Binder edits against the DUF6756 family protein from Pseudomonas

The target is a DUF6756 family protein from Pseudomonas, and the sequence used may be one domain of it: MTDTDFTLPEELSKAFEDQGISYEEPTRKIEILSEIQAKFIIGNPRAWWISLSTAPTVRTFHDNTGHLHLCKLAPDHSGDIWFIIDEDNEEKLIFSAPLNKIPSVLENCRFFEYYMVDKDLKWIIAENDHGDLLLSQADSTQPLITP
The binder is a minibinder of 67 residues, and its starting sequence is: MTEEEERLRAILYRRMRRGAIAELGADPERADRMVDRFLARNGSAESVREVLRLSRPAHRRFIEALA

Predicted complex (target, then binder):
């Protein structure tokens, strides 16, 4: 396998299509990424998982099997989510796809850092290059009603 | 070696080291030696790219074969 022209978007498309998994790229990519960043990320880190606004729940899988636990970690897992791929110095890729199918897609791809984000922005999950699976849930803060 | 090739080699080093510790039970120093030995013999840019393109389960099997 000496494929120097092989690209990550092509690999992802193949992984989705070979398994018959429905997916689509949103038309409002920039707006969606901005909303996610505003909700979950502090500042402008080199990678989002570095600066999550709410302290994450973290599980570490040194054998690269974290992706097999995504459905158990997600607070809810019955719908489509934003699947975001973040590889060095490239614009983020974003797809809408069923959460319960993401593990199979990842199983058929090389490793990359990625996020799954609830479409109502209630939570974000990340897997980083250190084997950490991180869950951050949005805080509902209502300071005007705090006793 | 180009800057890109150096980056890919570093990524592979880190993944192999983690695998040696998690899957083969190596302590950190033994893991470093195992990865150093592999890369000394198989560190061409083409070999590094080939290993990095392995799917997650294939990579696990690759690590197991190092034992």
């Amino acid at each position: 396998m000496t494929d120097t022209d092989f690209t990550l978007p092509e690999e992802l498309s193949k992984a989705f299509e070979d398994q018959g998994i429905s997916y689509e790229e949103p038309t409002r990519k920039i707006e969606i990424l901005s909303e996610i960043q505003a909700k979950f990320i502090i500042g402008n880190p080199r990678a989002w998982w570095i600066s999550l606004s709410t302290a994450p729940t973290v599980r570490t899988f040194h054998d690269n099997t974290g992706h097999l636990h995504l459905c158990k970690l997600a607070p809810d897992h019955s719908g489509d989510i934003w699947f975001i791929i973040d590889e060095d110095n490239e614009e983020k890729l974003i797809f809408s796809a069923p959460l319960n199918k993401i593990p199979s897609v990842l199983e058929n791809c090389r490793f990359f850092e990625y996020y799954m984000v609830d479409k109502d922005l209630k939570w974000i999950i990340a897997e980083n290059d250190h084997g950490d699976l991180l869950l951050s849930q949005a805080d509902s803060t209502q300071p005007l009603i705090t006793p | 070696m180009t800057e890109e090739e150096e980056r890919l080699r570093a990524i592979l080093y880190r993944r192999m080291r983690r695998g040696a510790i998690a899957e083969l039970g190596a302590d950190p120093e033994r893991a470093d030696r195992m990865v150093d030995r592999f890369l000394a013999r198989n560190g061409s840019a083409e070999s590094v790219r080939e290993v990095l393109r392995l799917s997650r389960p294939a990579h696990r099997r690759f690590i197991e074969a190092l034992a």
Nobody has measured these affinities: the structures and the binding outcomes below are all computed predictions.

The first mutant carried the edit P to R at position 57, near the start of the binder's helix 4. In the starting design, P57 packed against the target's E107. The edit is predicted to strengthen binding by a large margin, so R57 joined the working design. The new residue still packed on E107, added a backbone-to-backbone H-bond with it, and H-bonded to the target's N108. The neighboring binder residues S55 and R56 also picked up contacts, with N108 and C109 and with L106. A likely reason is charge, since a positive arginine suits a spot beside an acidic glutamate.

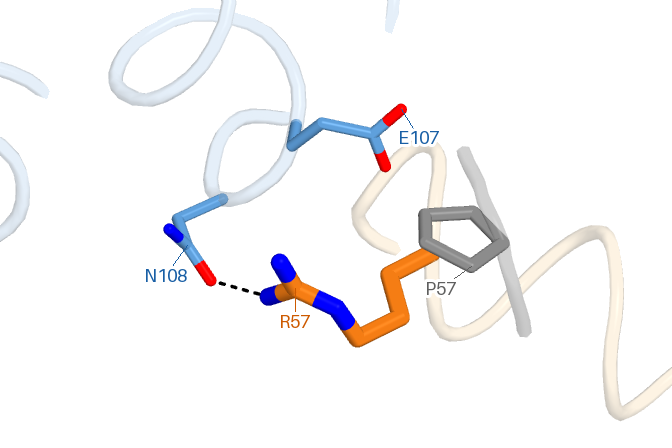
Close-up of P to R at position 57, with the old side chain in gray, the new one in orange and the target's E107 and N108 in blue. The close-ups each come from a single predicted structure, whose polar contacts are dashed; a bond that most other predictions lack is treated as absent in the text.

Next came R to L at position 15, in the middle of the binder's helix 1. R15 lay against the target's F111 and formed a salt bridge with the target's D129. Computed binding went up again, and by a lot, and L15 was carried forward. The salt bridge was gone, but L15 still packed on F111, and its backbone H-bonded to the target's N64. Nearby, the binder's I11 now packed on D129 and R14 H-bonded to the backbone of D129. Leucine is hydrophobic and probably makes a better partner for the phenylalanine than a charged side chain does.

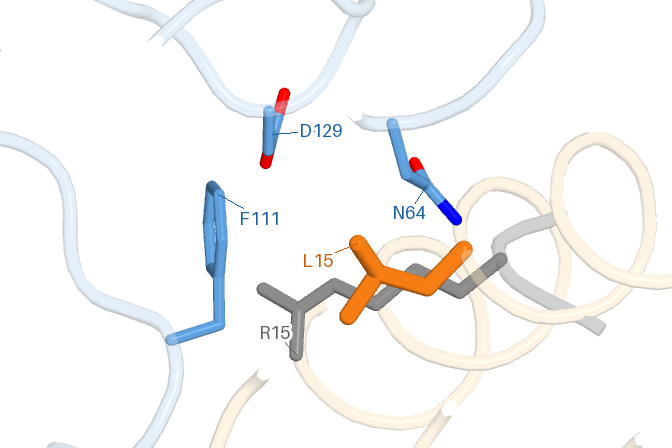
Close-up of R to L at position 15, with the target's N64, F111 and D129.

The third mutant changed R to N at position 18, one helical turn further along helix 1. R18 was busy: it packed on the target's H62, N64 and H130, and H-bonded to N64 and to the backbone of D129 and H130. The edit is computed to be strongly unfavorable, and R18 stayed. The model could not place N18 with any confidence, so there are no new contacts to read. Asparagine is shorter and uncharged, and on its own it may not have made up for what the arginine was doing.

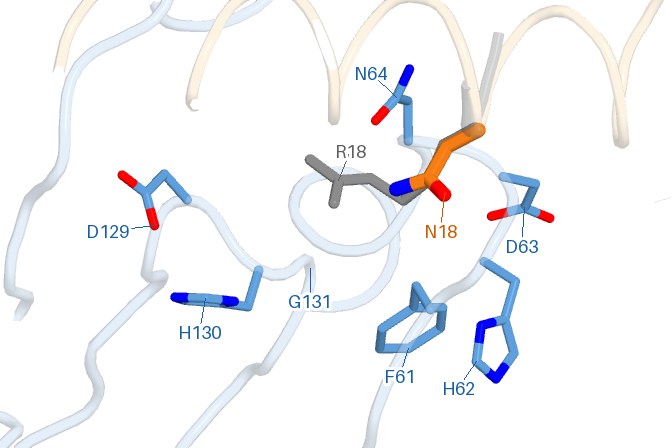
Close-up of R to N at position 18, laid onto the earlier design's pose, with the target's F61, H62, D63, N64, D129, H130 and G131.

Two edits were then made together: A to R at position 22, near the end of helix 1, and R to N at position 57. A22 packed on the target's D63. R57 by now had a salt bridge with E107 as well as its backbone H-bond there, and it H-bonded to N108. The pair is predicted to bind much more weakly, and neither edit was kept. Neither new side chain was placed reliably. The N at 57 gave up a positive charge next to E107, which may have hurt, but the two edits were not separated, so the loss cannot be assigned to either.

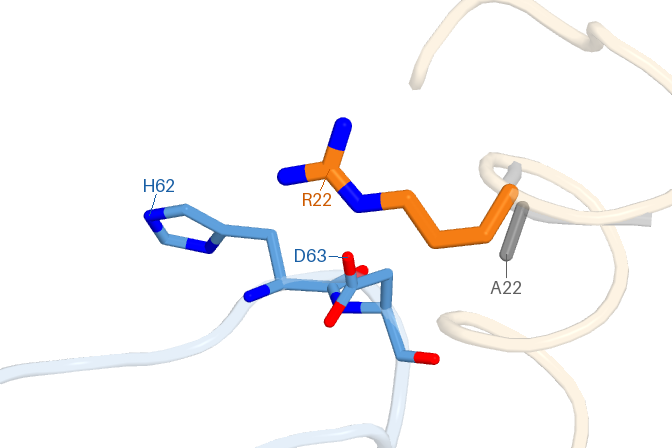
Close-up of A to R at position 22, laid onto the earlier design's pose, with the target's H62 and D63.

V to L at position 51 followed, in the binder's helix 3. V51 had no lasting contact with the target. Even so, the edit is expected to reduce affinity greatly, and V51 was retained. The placement of L51 was uncertain, and the contacts offer no explanation.

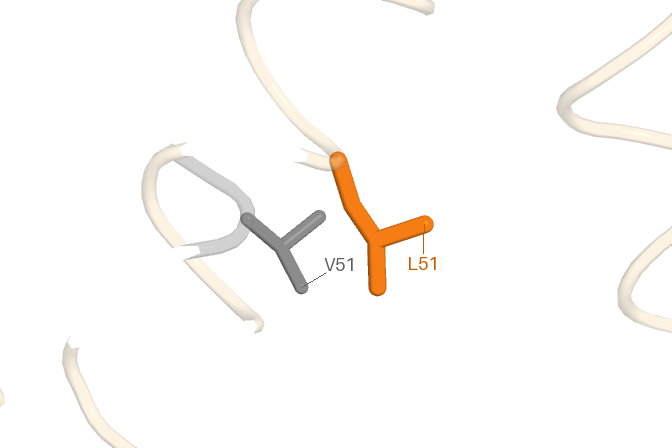
Close-up of V to L at position 51, where no target residue is close enough to be drawn.

Another mutant replaced I with Y at position 11, one turn before L15 on helix 1. I11 packed on the target's F111 and D129. Computed binding went down sharply, so the isoleucine remained. Y11 touched the same two residues, and the binder's H59 even gained packing on F111, so the contact list does not account for the drop. The tyrosine's extra bulk may be hard to accommodate here.

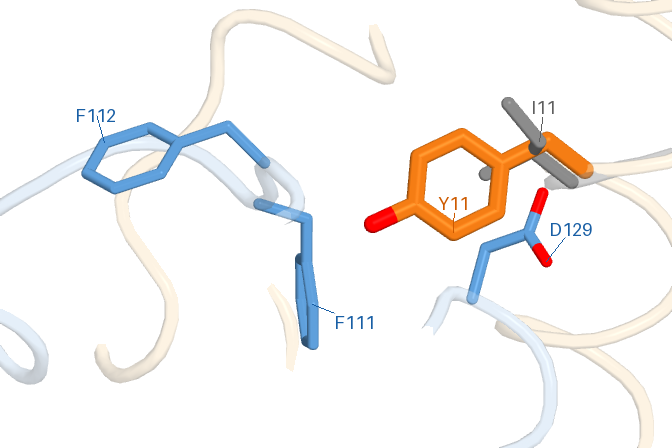
Close-up of I to Y at position 11, with the target's F111, F112 and D129.

The edit L to R at position 54 fell in the loop before helix 4. L54 only grazed the target, near C109, R110 and F111. This mutant is predicted to bind far more weakly, and the working design did not change. R54 had no dependable placement. One possible reason is that a charged side chain replaced a hydrophobic one.

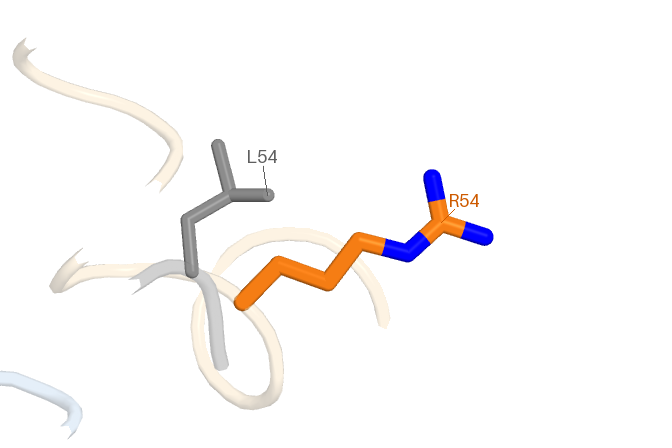
Close-up of L to R at position 54, laid onto the earlier design's pose, with no target residue close enough to be drawn.

E to D at position 5, near the start of helix 1, was a gentle change at a residue with no steady target contact. Computed binding stayed about the same, and E5 was left in place. D5 of the binder made no steady contact either. That fits an edit that keeps the charge and sits away from the target.

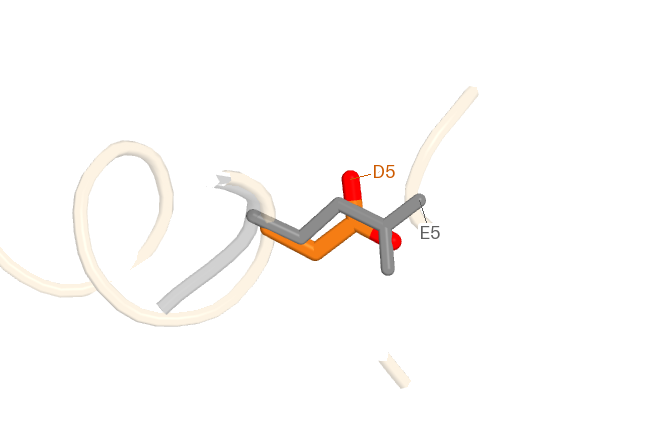
Close-up of E to D at position 5, where no target residue is close enough to be drawn.

The next mutant paired R to N at position 18 with D to E at position 36, in helix 2. R18 still had its packing on H62, N64 and H130 and its H-bonds to N64 and to the backbone of D129 and H130, while D36 touched nothing steadily. Together the edits are computed to be highly unfavorable, and both were dropped. Neither new residue was confidently positioned. The result resembles that of N18 alone, so the loss of the arginine may again be the main cost, though D36E was never tried by itself.

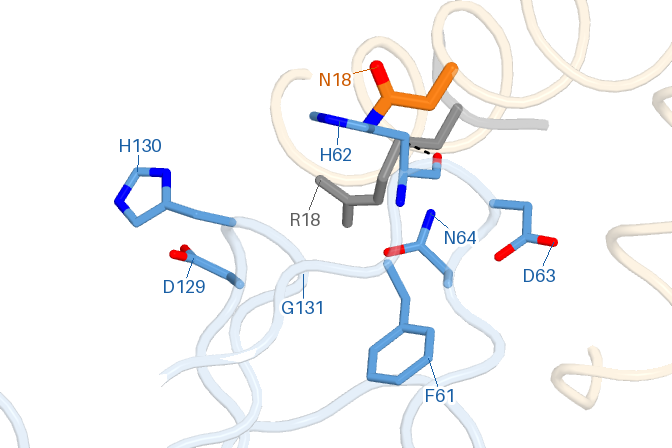
Close-up of R to N at position 18, in the mutant that also carries D to E at position 36, with the target's F61, H62, D63, N64, D129, H130 and G131.

Position 18 was then changed from R to S, with the same arginine contacts at stake. The edit is expected to reduce affinity by a large margin, and R18 stayed once more. S18 kept an H-bond to N64 but lost the packing and the H-bonds to the backbone of D129 and H130. L15 now packed on N64, though its backbone H-bond there was lost. Serine is probably too small to cover the surface that the arginine covered.

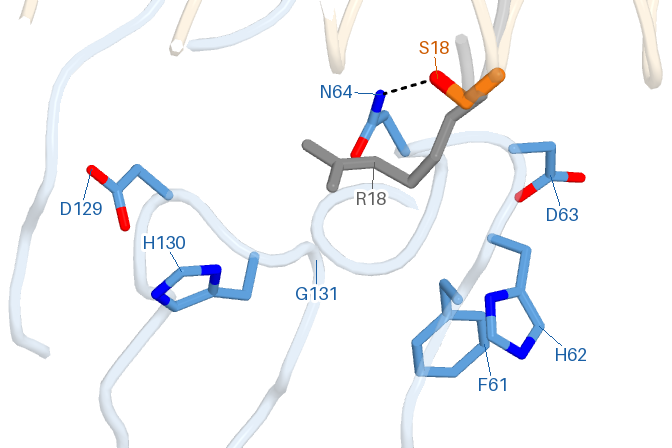
Close-up of R to S at position 18, with the target's F61, H62, D63, N64, D129, H130 and G131.

G to H at position 19 put a side chain where helix 1 had none. G19 had come only marginally close to the target's N64. The mutant is predicted to bind much more weakly, and G19 was kept. H19 just reached the target's H62. A22 gained packing on H62 and R56 an H-bond to the backbone of F112, but I11 lost its packing on D129, and R14 lost both its H-bond to the backbone of D129 and its packing on H130. The added bulk may have shifted helix 1 at the interface.

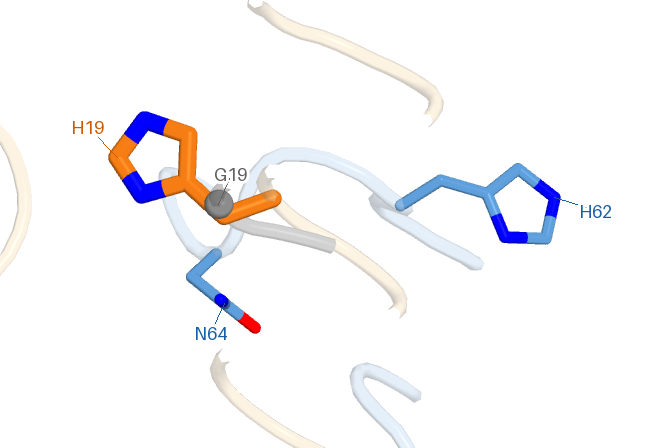
Close-up of G to H at position 19, with the target's H62 and N64.

The loop position 54 was edited again, this time L to D. The leucine's touch on C109, R110 and F111 was as slight as before. Computed binding went down by a wide margin, and L54 remained. D54 could not be placed with confidence. Since charge of either sign did badly here, the loss of a hydrophobic side chain is a plausible common cause.

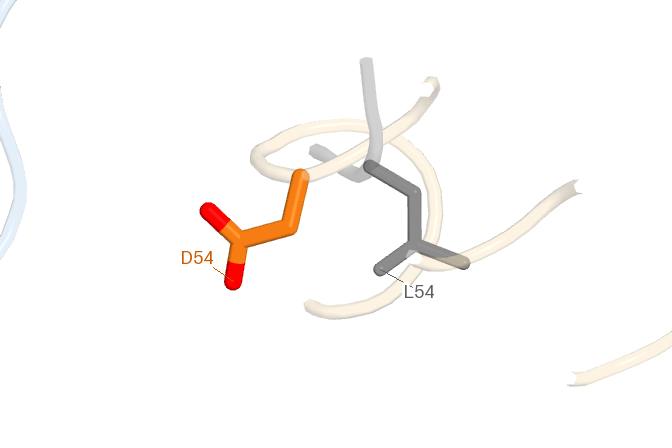
Close-up of L to D at position 54, laid onto the earlier design's pose, with no target residue close enough to be drawn.

One mutant combined R to N at position 18 with H to F at position 59, in helix 4. R18 had its usual contacts with H62, N64, D129 and H130, and H59 had no steady contact with the target. The pair is computed to be favorable, a plain gain, and both edits entered the working design. N18 was now placed, packing on H62 and D63 and H-bonding to N64, while F59 only skimmed N64. R7 gained a salt bridge with D129 as R14 lost its own, R56 gained a backbone-to-backbone H-bond with E107, and R53 lost a salt bridge with the target's D5. Because N18 alone had done so badly, F59 seems to be what made it workable. The contacts do not show how, and F59 was not tested without N18.

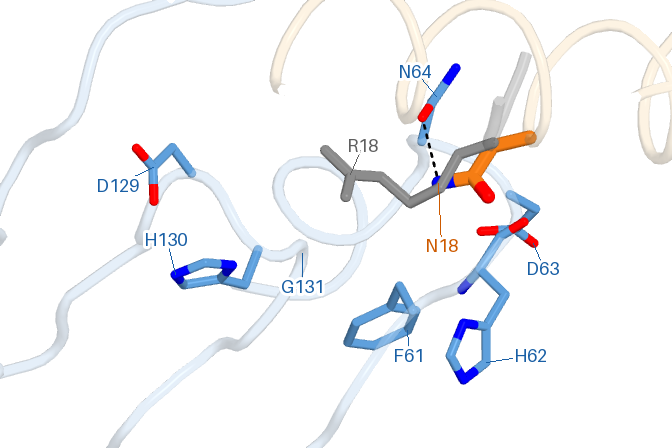
Close-up of R to N at position 18, in the mutant that also carries H to F at position 59, with the target's F61, H62, D63, N64, D129, H130 and G131.

L to Y at position 15 came next. L15 packed on F111 and made its backbone H-bond to N64. The edit is predicted to weaken binding severely, so the leucine stayed. Y15 still packed on F111, but the backbone H-bond was gone, N18 lost its H-bond to N64 and its packing on D63, and R56 lost its backbone H-bond with E107. Tyrosine is also able to pack on a phenylalanine, so its larger size is the likelier problem.

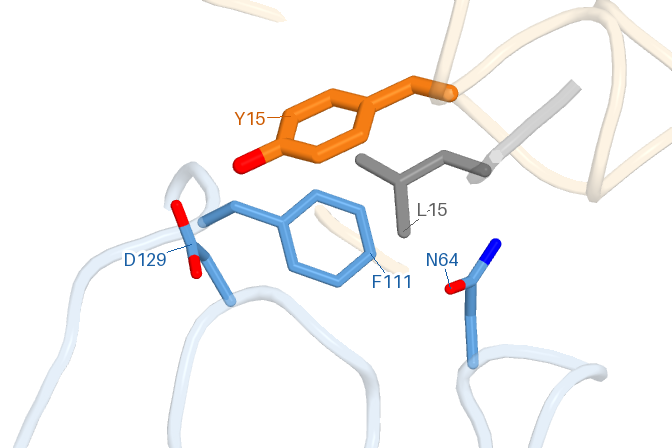
Close-up of L to Y at position 15, with the target's N64, F111 and D129.

R to H at position 56, at the start of helix 4, touched the binder's most connected residue. R56 packed on the target's H67, L106, E107 and F111, H-bonded to H67, made backbone-to-backbone H-bonds with E107 and C109, and held a salt bridge with E127. The mutant is expected to bind far more weakly, and R56 was retained. H56 had no trustworthy placement. Histidine is shorter and carries less positive charge, so it probably cannot replace the arginine beside E127.

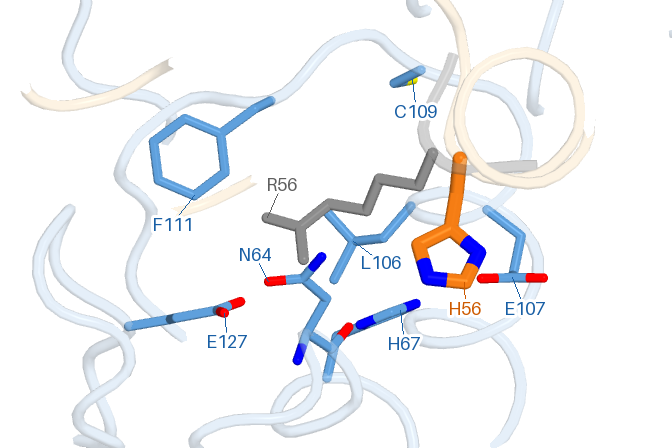
Close-up of R to H at position 56, laid onto the earlier design's pose, with the target's N64, H67, L106, E107, C109, F111 and E127.

The last mutant changed I to K at position 11, where the isoleucine packed on F111 and D129. Computed binding went down, clearly though less drastically than in many other mutants, and I11 stayed. K11 kept that packing and added a salt bridge with the target's E87 and an H-bond to the backbone of F111. R56 also gained an H-bond to the backbone of F112. In exchange, R7 lost its salt bridge with D129, R14 its H-bond to the backbone of D129, and N18 its packing on D63. The new contacts of the lysine apparently did not repay those losses.

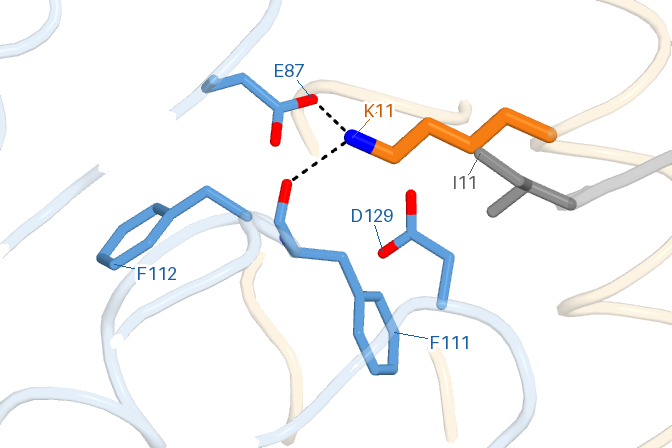
Close-up of I to K at position 11, with the target's E87, F111, F112 and D129.

The best design overall is therefore the starting sequence with R57, L15, N18 and F59, and it is predicted to bind far more tightly than the start: MTEEEERLRAILYRLMRNGAIAELGADPERADRMVDRFLARNGSAESVREVLRLSRRAFRRFIEALA

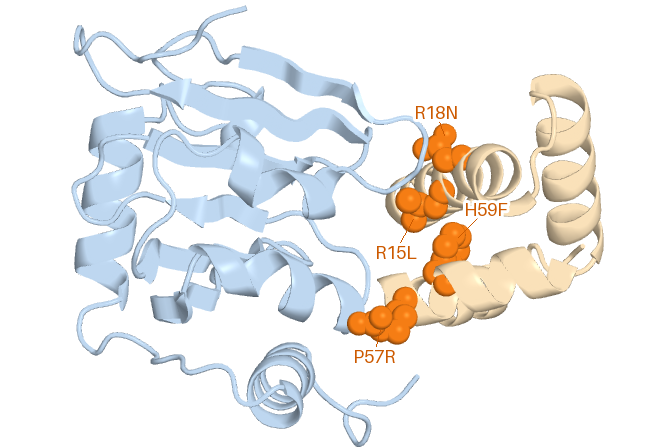
The whole final complex, with the target in pale blue, the binder in pale orange and the side chains that differ from the start as orange spheres.

Taken together, the predictions favor a binder that sets helix 1 and the start of helix 4 against this target. Around the target's F111, they favor hydrophobic side chains of moderate size: leucine at 15, over both arginine and tyrosine, and isoleucine at 11, over tyrosine and lysine. Near the acidic E107 and E127 they favor arginine. At 56 histidine was a poor substitute, and at 57 arginine clearly beat proline, while asparagine there was tried only alongside A22R. R7 and R14, next to D129, and R60, next to E107, look useful for the same reason of charge, but they were never edited.

Position 18 needs a polar side chain that can reach N64, and the best choice depends on its surroundings: arginine beat asparagine and serine while H59 was present, and asparagine has done well only together with F59. The predictions advise against adding a side chain at G19, against charge at 54, and against changing V51 to leucine even though it does not touch the target. Arginine at 22 is doubtful, since it was tested only in a pair. Position 5 tolerates a swap between acidic residues. A new contact is not enough by itself, as K11 showed: the predictions favor edits that leave the neighboring contacts of helix 1 in place.